The starting design is a 69-residue minibinder directed at ATP synthase subunit delta. Both the structures and the effects on binding described here come from computation, with no experimental measurement behind them.

Target sequence: MSDSASISSGIADRYATAIFELAKEENNIGALEAGADLLDAALKESAEFRDLISSPVYSRDEQAGAIGAIAKKLELAPMLSNALALMASKRRLFVLPQLVASLRALIAEEKGEMTADVISAQPLSKANLDELTKVLSASADKTVKVNATVDNSLIGGLVVKMGSKMIDTSIRAKLNALQNTMKEVG

Starting design: NDEEEEFEIYEEKRKYKKKIRELRHEKAVMRFYLKYMKGASEEELEKLDKFFDKEFKRIRKEYEKLMKQ

Folding the sequences together gives this model.
């Protein structure tokens, strides 16, 4: 158990998640990806840049000024440049390599095609399968590939597994009915 | 301290957005099922939409309450 490596990764993951969610909200993951790629290149190609983020000889103001100038020169999107400024002010620039790795992983996951496993008691018609695919794709805001299977043991309804979430229409419909009955009585 | 408070704010926002996203997916699946597999009327679909609108509002209200501390 390496506490130092674990702590750096935990700090980086927190920043990466916040930055990634902001980029998603602004519909600007492309700019985030471009910025992450530029920072990755700087980390690999510039000993001076690596020294800037890790060396204790720089004051907080020196690090903040330098990273700000670099962010401006690289034309980084605001969600990334603001995060770098915040990290500098908190003396956390040393986690930048882990931040870039976390951002790239999140972006790669987001860009992948999503698979939805659909289970029904009876075969779905082609029209229903096409419509379900459109609905799921719109809901997920990305291309969804549907794997449809039949399970005759289902009492009825439709089960959709998308990512780690399972949506069972028979269970949810029953719970909704119970909730509506309680609201109507109360 | 400020860093801990900022992190807690981001974590609650993340949890809130996840709940909204999951509810959106659930609404989409349920609406598809009722409309295309059960032949629900537009009136029945409207009731479903109202149910989910209430759930979206409830989650938003809970989030706003937490963010007031």
């Amino acid at each position: 158990m390496s506490d130092s490596a674990s702590i750096s990764s935990g700090i980086a993951d927190r920043y990466a998640t916040a930055i990634f969610e902001l980029a998603k909200e602004e519909n600007n993951i492309g700019a985030l990806e471009a910025g992450a790629d530029l920072l990755d290149a700087a980390l690999k190609e510039s000993a001076e840049f690596r020294d800037l983020i890790s060396s204790p000889v720089y004051s907080r103001d020196e690090q903040a000024g330098a990273i700000g100038a670099i962010a401006k020169k690289l034309e980084l999107a605001p969600m990334l440049s603001n995060a770098l400024a915040l990290m500098a002010s908190k003396r956390r620039l040393f986690v930048l390599p882990q931040l870039v790795a976390s951002l790239r992983a999140l972006i790669a996951e987001e860009k992948g095609e999503m698979t939805a496993d659909v289970i029904s008691a009876q075969p779905l018609s082609k029209a229903n399968l096409d419509e379900l695919t459109k609905v799921l794709s719109a809901s997920a805001d990305k291309t969804v590939k549907v794997n449809a299977t039949v399970d005759n043991s289902l009492i009825g309804g439709l089960v959709v597994k998308m990512g780690s979430k399972m949506i069972d229409t028979s269970i949810r419909a029953k719970l909704n009915a119970l909730q509506n009955t309680m609201k109507e009585v109360g | 301290n400020d860093e801990e408070e900022e992190f807690e704010i981001y974590e609650e926002k993340r949890k809130y957005k996840k709940k909204i996203r999951e509810l959106r997916h659930e609404k989409a699946v349920m609406r598809f099922y009722l409309k295309y597999m059960k032949g629900a009327s537009e009136e029945e679909l409207e009731k479903l939409d109202k149910f989910f609108d209430k759930e979206f509002k409830r989650i938003r209200k809970e989030y706003e309450k937490l963010m007031k501390q």

The binder lays its first helix across the target. Near one end, its Lys13, Arg14 and Lys17 meet the target helix bearing Thr17, Glu21 and Glu25. Farther along, its His25, Val29, Phe32, Tyr33 and Met37 cover a largely nonpolar stretch of target strands, loops and helix, while its Glu26 forms a salt bridge with target Arg172. The second helix contributes Phe51, resting against target Asn176. Each mutant is compared with the working design, meaning the best one so far.

Is predicted binding worse or better with F7L? Neither; it is about the same. In the starting model, binder Phe7 has no lasting contact with the target. The smaller leucine lies against target Arg14 and Tyr15, and the binder shifts, bringing its Glu3 to Tyr15, its Glu11 to Arg14 and its Lys47 to Met182. These extra contacts yield no clear gain, so the swap is set aside.

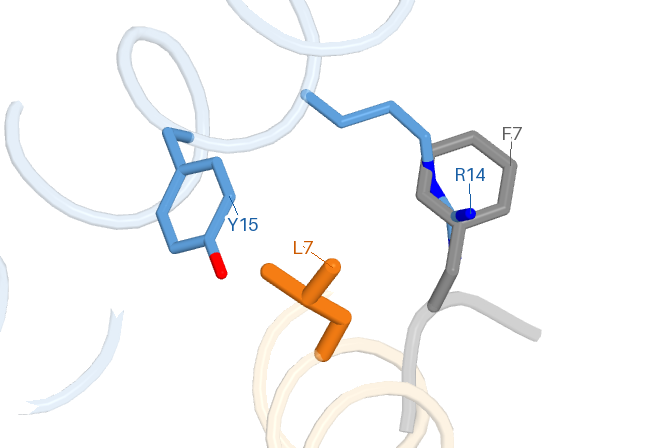
F7L beside target Arg14 and Tyr15, with the old side chain in gray, the new one in orange and target residues in blue. Only one of the repeated predictions is pictured each time, with dashes for its possible hydrogen bonds; some don't hold up in repeat predictions, and the text doesn't count them.

What is the impact of H25W on binding strength? It is predicted to increase. Binder His25, midway along the first helix, hydrogen-bonds to target Ser139 and touches Ala140 and Met162. Tryptophan gives up that bond and the Ala140 contact, but stays against Ser139 and Met162 and reaches Met114 and Lys165 on the target's strands. Its broad ring probably suits the two methionines and the hydrocarbon stem of the lysine. H25W joins the working design.

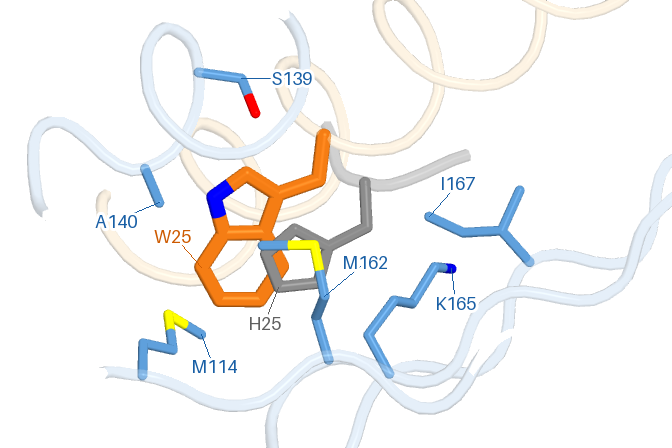
H25W among target Met114, Ser139, Ala140, Met162, Lys165 and Ile167.

What happens to binding in the Y36I mutant? It likely stays put. Binder Tyr36, late in the first helix, leans on target Glu131 and hydrogen-bonds to it. Isoleucine cannot make that bond and only grazes Asn128 and Glu131. The pose shifts, with binder Phe7 meeting target Arg14 and binder Lys13 pairing with Glu25. Either the hydrogen bond is worth little or these contacts make up for it. Tyr36 stays for now.

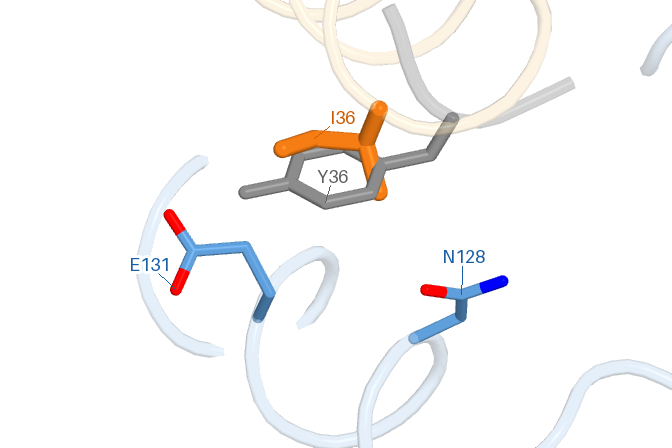
Y36I next to target Asn128 and Glu131.

Do Y10D, W25Q and A28V together make binding worse or better? Much worse, by prediction. Binder Tyr10 rests on target Leu22, whereas aspartate finds no stable partner. Gln25 merely skims the patch that tryptophan covered, and binder Tyr36 loses its bond to Glu131. Val28 does sit more firmly on target Val135 than alanine did, and binder Glu11 reaches Arg14. Removing two aromatic rings from nonpolar surfaces plausibly outweighs those gains, though the blame cannot be divided among the swaps. None is kept.

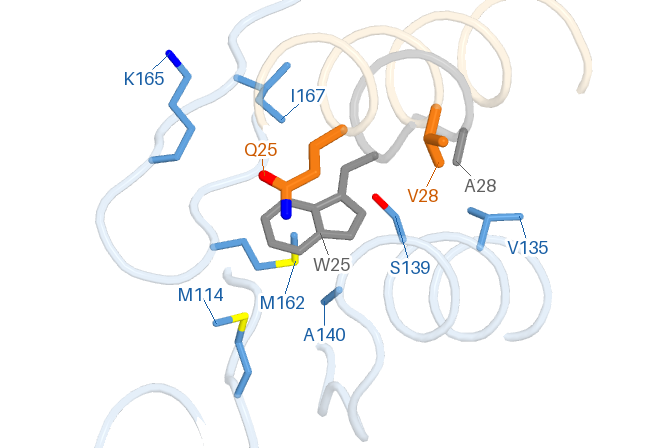
W25Q and A28V near target Met114, Val135, Ser139, Met162 and Lys165.

How does Y36H affect binding strength? The computed strength goes up. Like the tyrosine it replaces, binder His36 lies against target Glu131, but it lacks the hydrogen bond. A compact polar ring may fit beside this acidic residue more comfortably, although the contacts alone do not explain the gain. Together with the isoleucine result, this suggests the bond is dispensable. Y36H is carried forward.

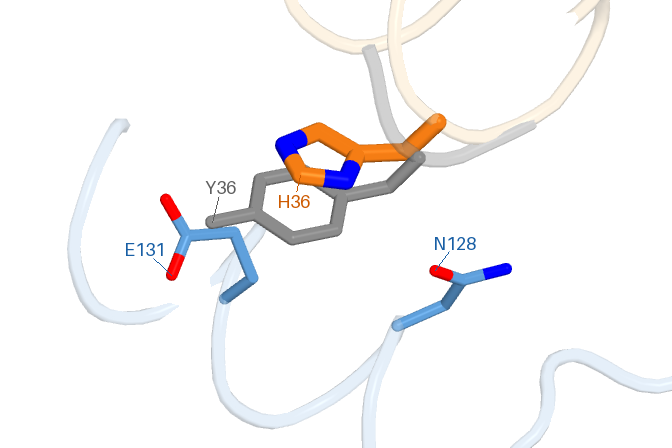
Y36H beside target Asn128 and Glu131.

What becomes of binding with L48V? It is expected to hold level. Binder Leu48 sits in the second helix without any consistent target contact, and valine only brushes target Met182. Exchanging one nonpolar side chain for another so far out on the margin appears to matter little. The working design keeps leucine.

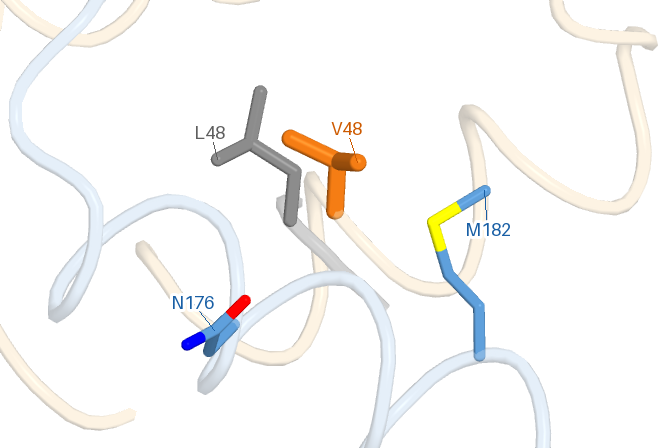
L48V with target Asn176 and Met182.

Is binding worse or better with F32E? The prediction is far worse. Binder Phe32 nestles among target Asn128, Glu131, Leu132 and Leu158. With glutamate there, the binder can no longer be placed reliably, so no new contacts can be described. The swap probably does harm twice, removing a ring from two leucines and bringing a negative charge close to Glu131. Phe32 stays.

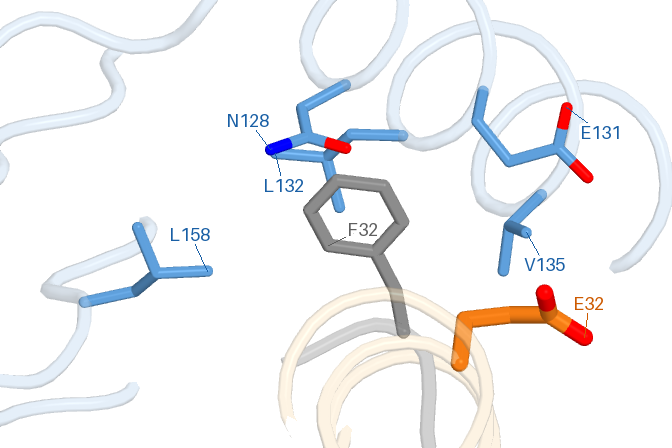
F32E at the site formed by target Asn128, Glu131, Leu132, Val135 and Leu158.

What impact do E6Y, F7W and E22G have on binding strength? It decreases in the model. In the working design, binder Glu6 hydrogen-bonds to target Asn82 and Phe7 now lies on Tyr15, Ala18 and Leu86. Trp7 covers those same residues, but Tyr6 makes no lasting contact. Gly22 nearly loses the contact glutamate had with target Lys165, and glycine also tends to loosen a helix. A new salt bridge from binder Glu26 to Lys174 does not compensate. Any of the swaps could contribute to the loss, and all are dropped.

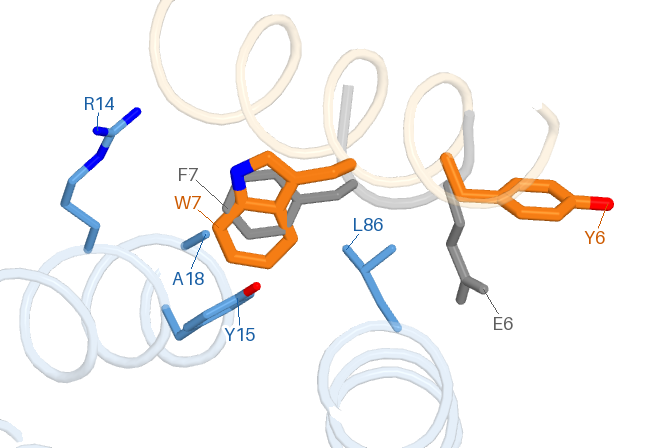
E6Y and F7W near target Arg14, Tyr15, Ala18 and Leu86, with the old binder laid onto the new pose.

What happens to binding in the R24H mutant? It likely remains much as it was. Binder Arg24 rests against target Ser139, which the shorter histidine scarcely reaches. With no salt bridge or hydrogen bond to the target at stake, this contact seems to be a minor one. Arginine is retained.

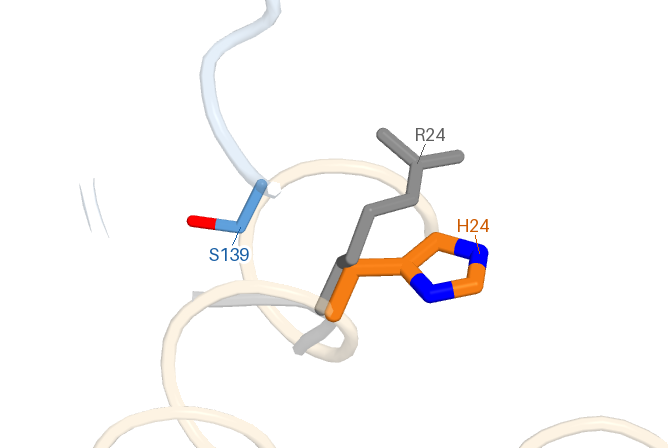
R24H beside target Ser139.

Is binding worse or better with W25N, F32M and L34T combined? Far worse, as modelled, and no dependable pose emerges. Asparagine replaces the binder ring that covered target Met114 and Met162, while flexible methionine replaces the ring against Leu132 and Leu158. Binder Leu34 has no regular target contact, though threonine is less favorable in a helix. Disturbing both aromatic sites at once is a reasonable explanation, but no swap is tested alone here. The working design is unchanged.

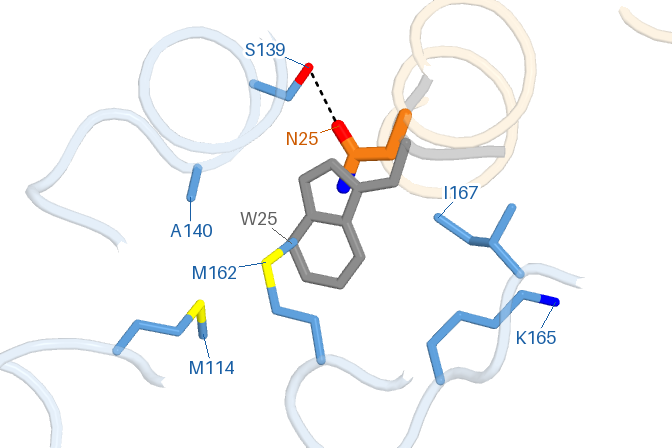
W25N near target Met114, Ser139, Ala140, Met162, Lys165 and Ile167.

How do E6F, F7L and M30N together affect binding strength? It is predicted to rise. Binder position 6 trades its hydrogen bond to target Asn82 for a ring on Tyr15, Ala18 and Leu86, the patch Phe7 occupied. Leu7 lies alongside, on Arg14 and Tyr15. Binder Asp2 gains a salt bridge to Lys90, and Glu3 a hydrogen bond to Tyr15. Asn30 touches target Thr169 and Arg172, just as methionine did.

The start of the helix seems to sit more snugly, yet no single swap can take the credit, and F7L alone made little difference in the starting design. All three enter the working design.

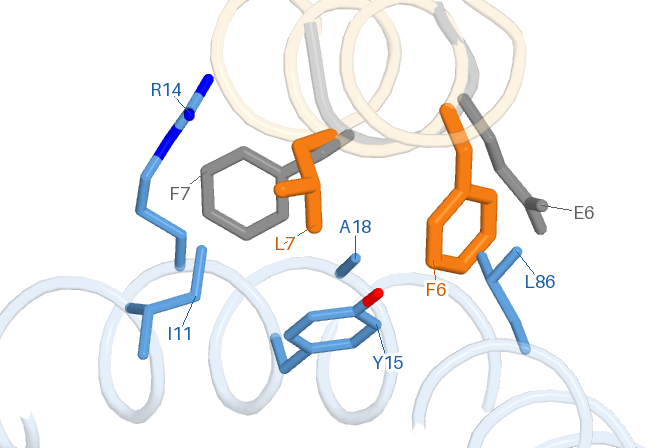
E6F and F7L near target Ile11, Arg14, Tyr15, Ala18 and Leu86, with the old binder laid onto the new pose.

What does E26P do to binding? It likely falls sharply. Binder Glu26 lies on target Ile167 and forms a salt bridge with Arg172. Proline keeps only the Ile167 contact. Next door, Trp25 leaves target Met114 and meets Ile167, while binder Glu22 pairs with Lys165. Proline lacks the backbone hydrogen a helix needs, so distortion in the middle of the interface may compound the lost charge pair. Glu26 stays.

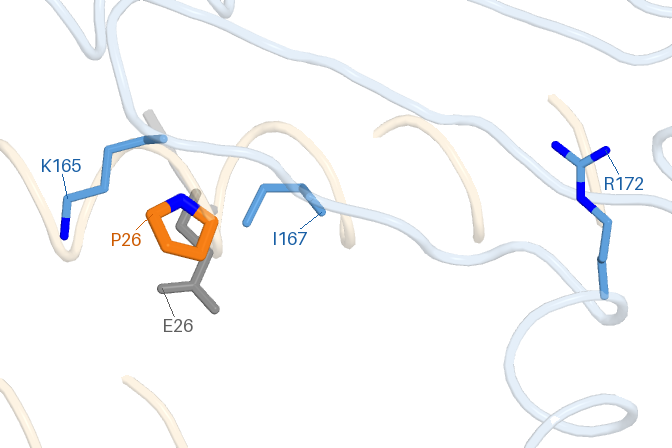
E26P with target Lys165, Ile167 and Arg172.

Is binding worse or better with E3R, E22Q and E26R? The computed result is much worse. Binder Glu3 hydrogen-bonds to target Tyr15, touches Lys90 and pairs with Arg92; arginine instead lies on Leu86. Gln22 hardly reaches target Lys165, and Arg26 only grazes Ile167, without the bridge to Arg172. The pose shifts, separating binder Phe6 from Tyr15 and breaking the bridges from binder Glu4 to target Arg14 and binder Arg14 to target Glu21.

Each swap removes a negative charge facing a positive part of the target, and two reverse it. That shared mismatch is the probable cause, and the set is discarded.

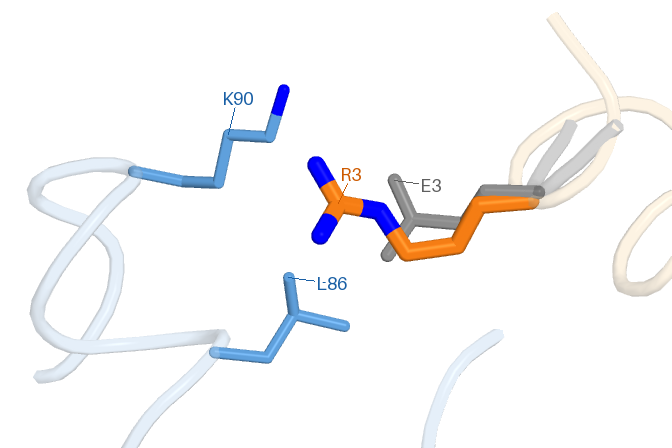
E3R near target Leu86 and Lys90, with the old binder laid onto the new pose.

What is the combined impact of K18F, F32D and Y33F? Predicted binding strength drops steeply, leaving no trustworthy pose. Binder Lys18 had only slight contact with target Ser164. Phe33 lacks the hydroxyl through which tyrosine bonds to the backbone of target Gly157, and Asp32 puts an acid where a ring met Leu132 and Leu158. The F32E result makes aspartate a strong suspect, without clearing the other two swaps. None is adopted.

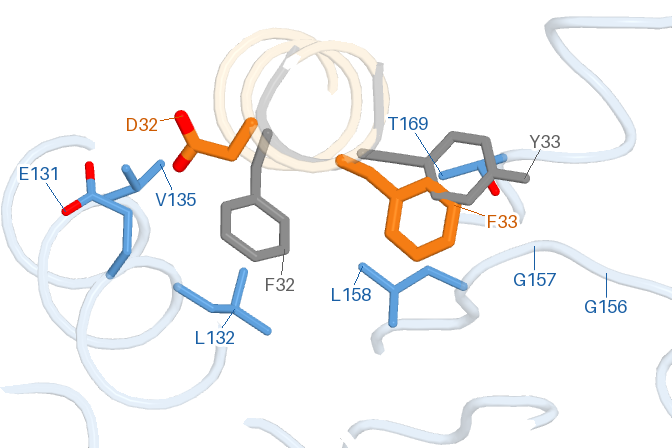
F32D and Y33F near target Glu131, Leu132, Gly157, Leu158 and Thr169, with the mutant laid onto the earlier design's pose.

What happens to binding in the Y33S mutant? It likely goes down. Binder Tyr33 lies across target Gly157 and Thr169 and hydrogen-bonds to the glycine's backbone. Serine touches and bonds to Thr169 but no longer reaches Gly157, which binder Met37 now contacts. The new hydrogen bond apparently cannot replace tyrosine's combination of flat surface and long reach. Tyr33 is kept.

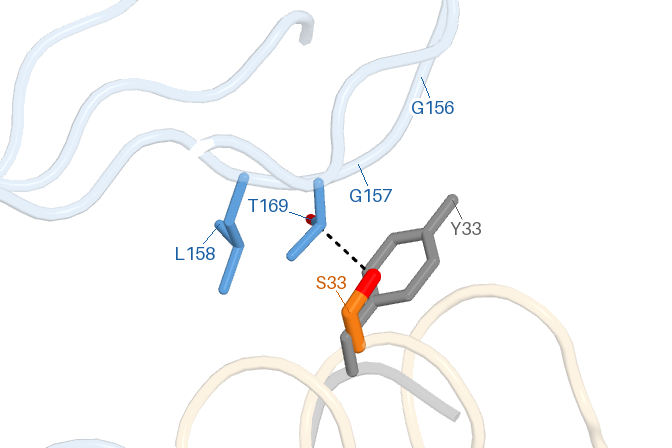
Y33S beside target Gly156, Gly157, Leu158 and Thr169.

Does F51D make binding worse or better? Neither, according to the model. Binder Phe51, on the second helix, rests against target Arg172 in the working design. Aspartate only just reaches that arginine and forms no salt bridge despite its opposite charge. Neighboring binder Phe52 takes up contact with Arg172, which may cushion the loss. The swap is not taken up.

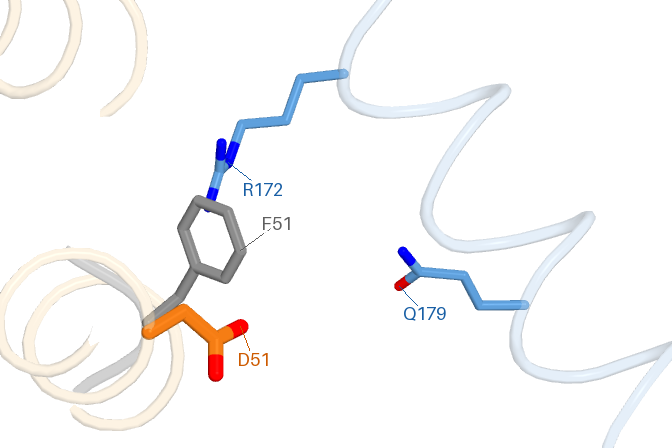
F51D with target Arg172 and Gln179.

How does F32S affect binding strength? It is expected to decrease. Where binder Phe32 sat against target Asn128, Glu131, Leu132 and Leu158, serine just skims Glu131 and Leu132. New contacts from binder Met37 to Asn128, Phe51 to Gln179 and Phe52 to Arg172 do not offset this. The loss is milder than with glutamate, suggesting that vacating the site is costly and adding a negative charge costlier still. Phenylalanine remains.

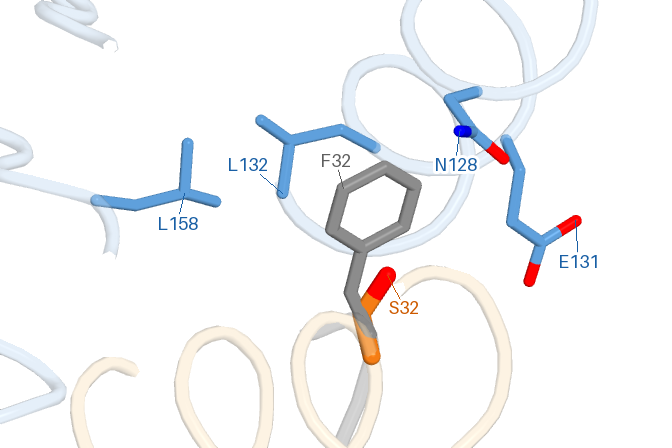
F32S among target Asn128, Glu131, Leu132 and Leu158.

What happens to binding with Y10F? It likely changes little. Binder Tyr10 lies on target Ala18 and Leu22. Phenylalanine keeps both contacts and adds Glu21, while binder Phe6 slips off Tyr15. The hydroxyl seems unimportant so long as a ring covers this patch. Tyr10 stays.

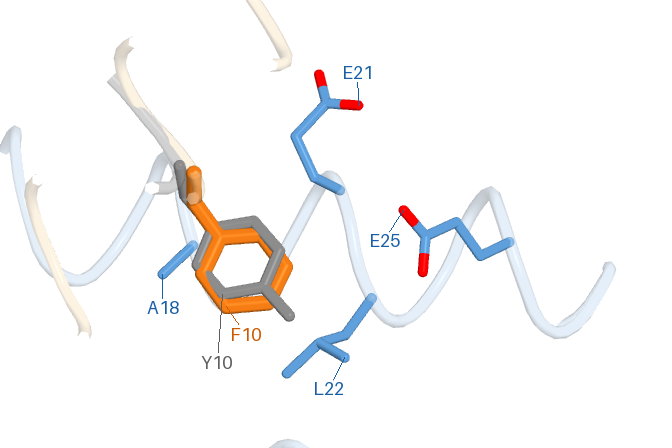
Y10F near target Ala18, Glu21, Leu22 and Glu25.

The best design overall carries E6F, F7L, H25W, M30N and Y36H. Its interface is modelled with confidence, and it is predicted to bind far better than the starting design.

Final design: NDEEEFLEIYEEKRKYKKKIRELRWEKAVNRFYLKHMKGASEEELEKLDKFFDKEFKRIRKEYEKLMKQ

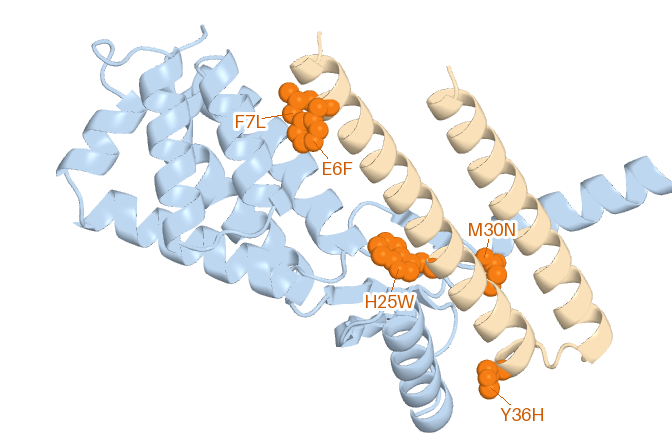
The whole final complex, with the target in pale blue, the binder in pale orange and the side chains that differ from the start as orange spheres.

The predictions favor an unbroken binder helix with large rings at its center: Trp25 over target Met114 and Met162, Phe32 against Leu132 and Leu158, and Tyr33 reaching the Gly157 backbone. Binder Val29 and Met37 add nonpolar contacts nearby, though neither was varied, and histidine is preferred at position 36 beside target Glu131. Toward the helix's start, the models favor Phe6 and Leu7 around target Tyr15, supported only as a set with Asn30, and accept either tyrosine or phenylalanine at position 10.

They also favor acidic residues facing the target's positive ones, notably binder Glu3 by Arg92 and Glu26 by Arg172. Binder positions 24, 48 and 51 tolerate the swaps tried. The predictions argue against small or acidic side chains at 32, serine at 33, proline at 26 and, on evidence from combined swaps, smaller polar residues at 25 and reversed charges at 3 and 26.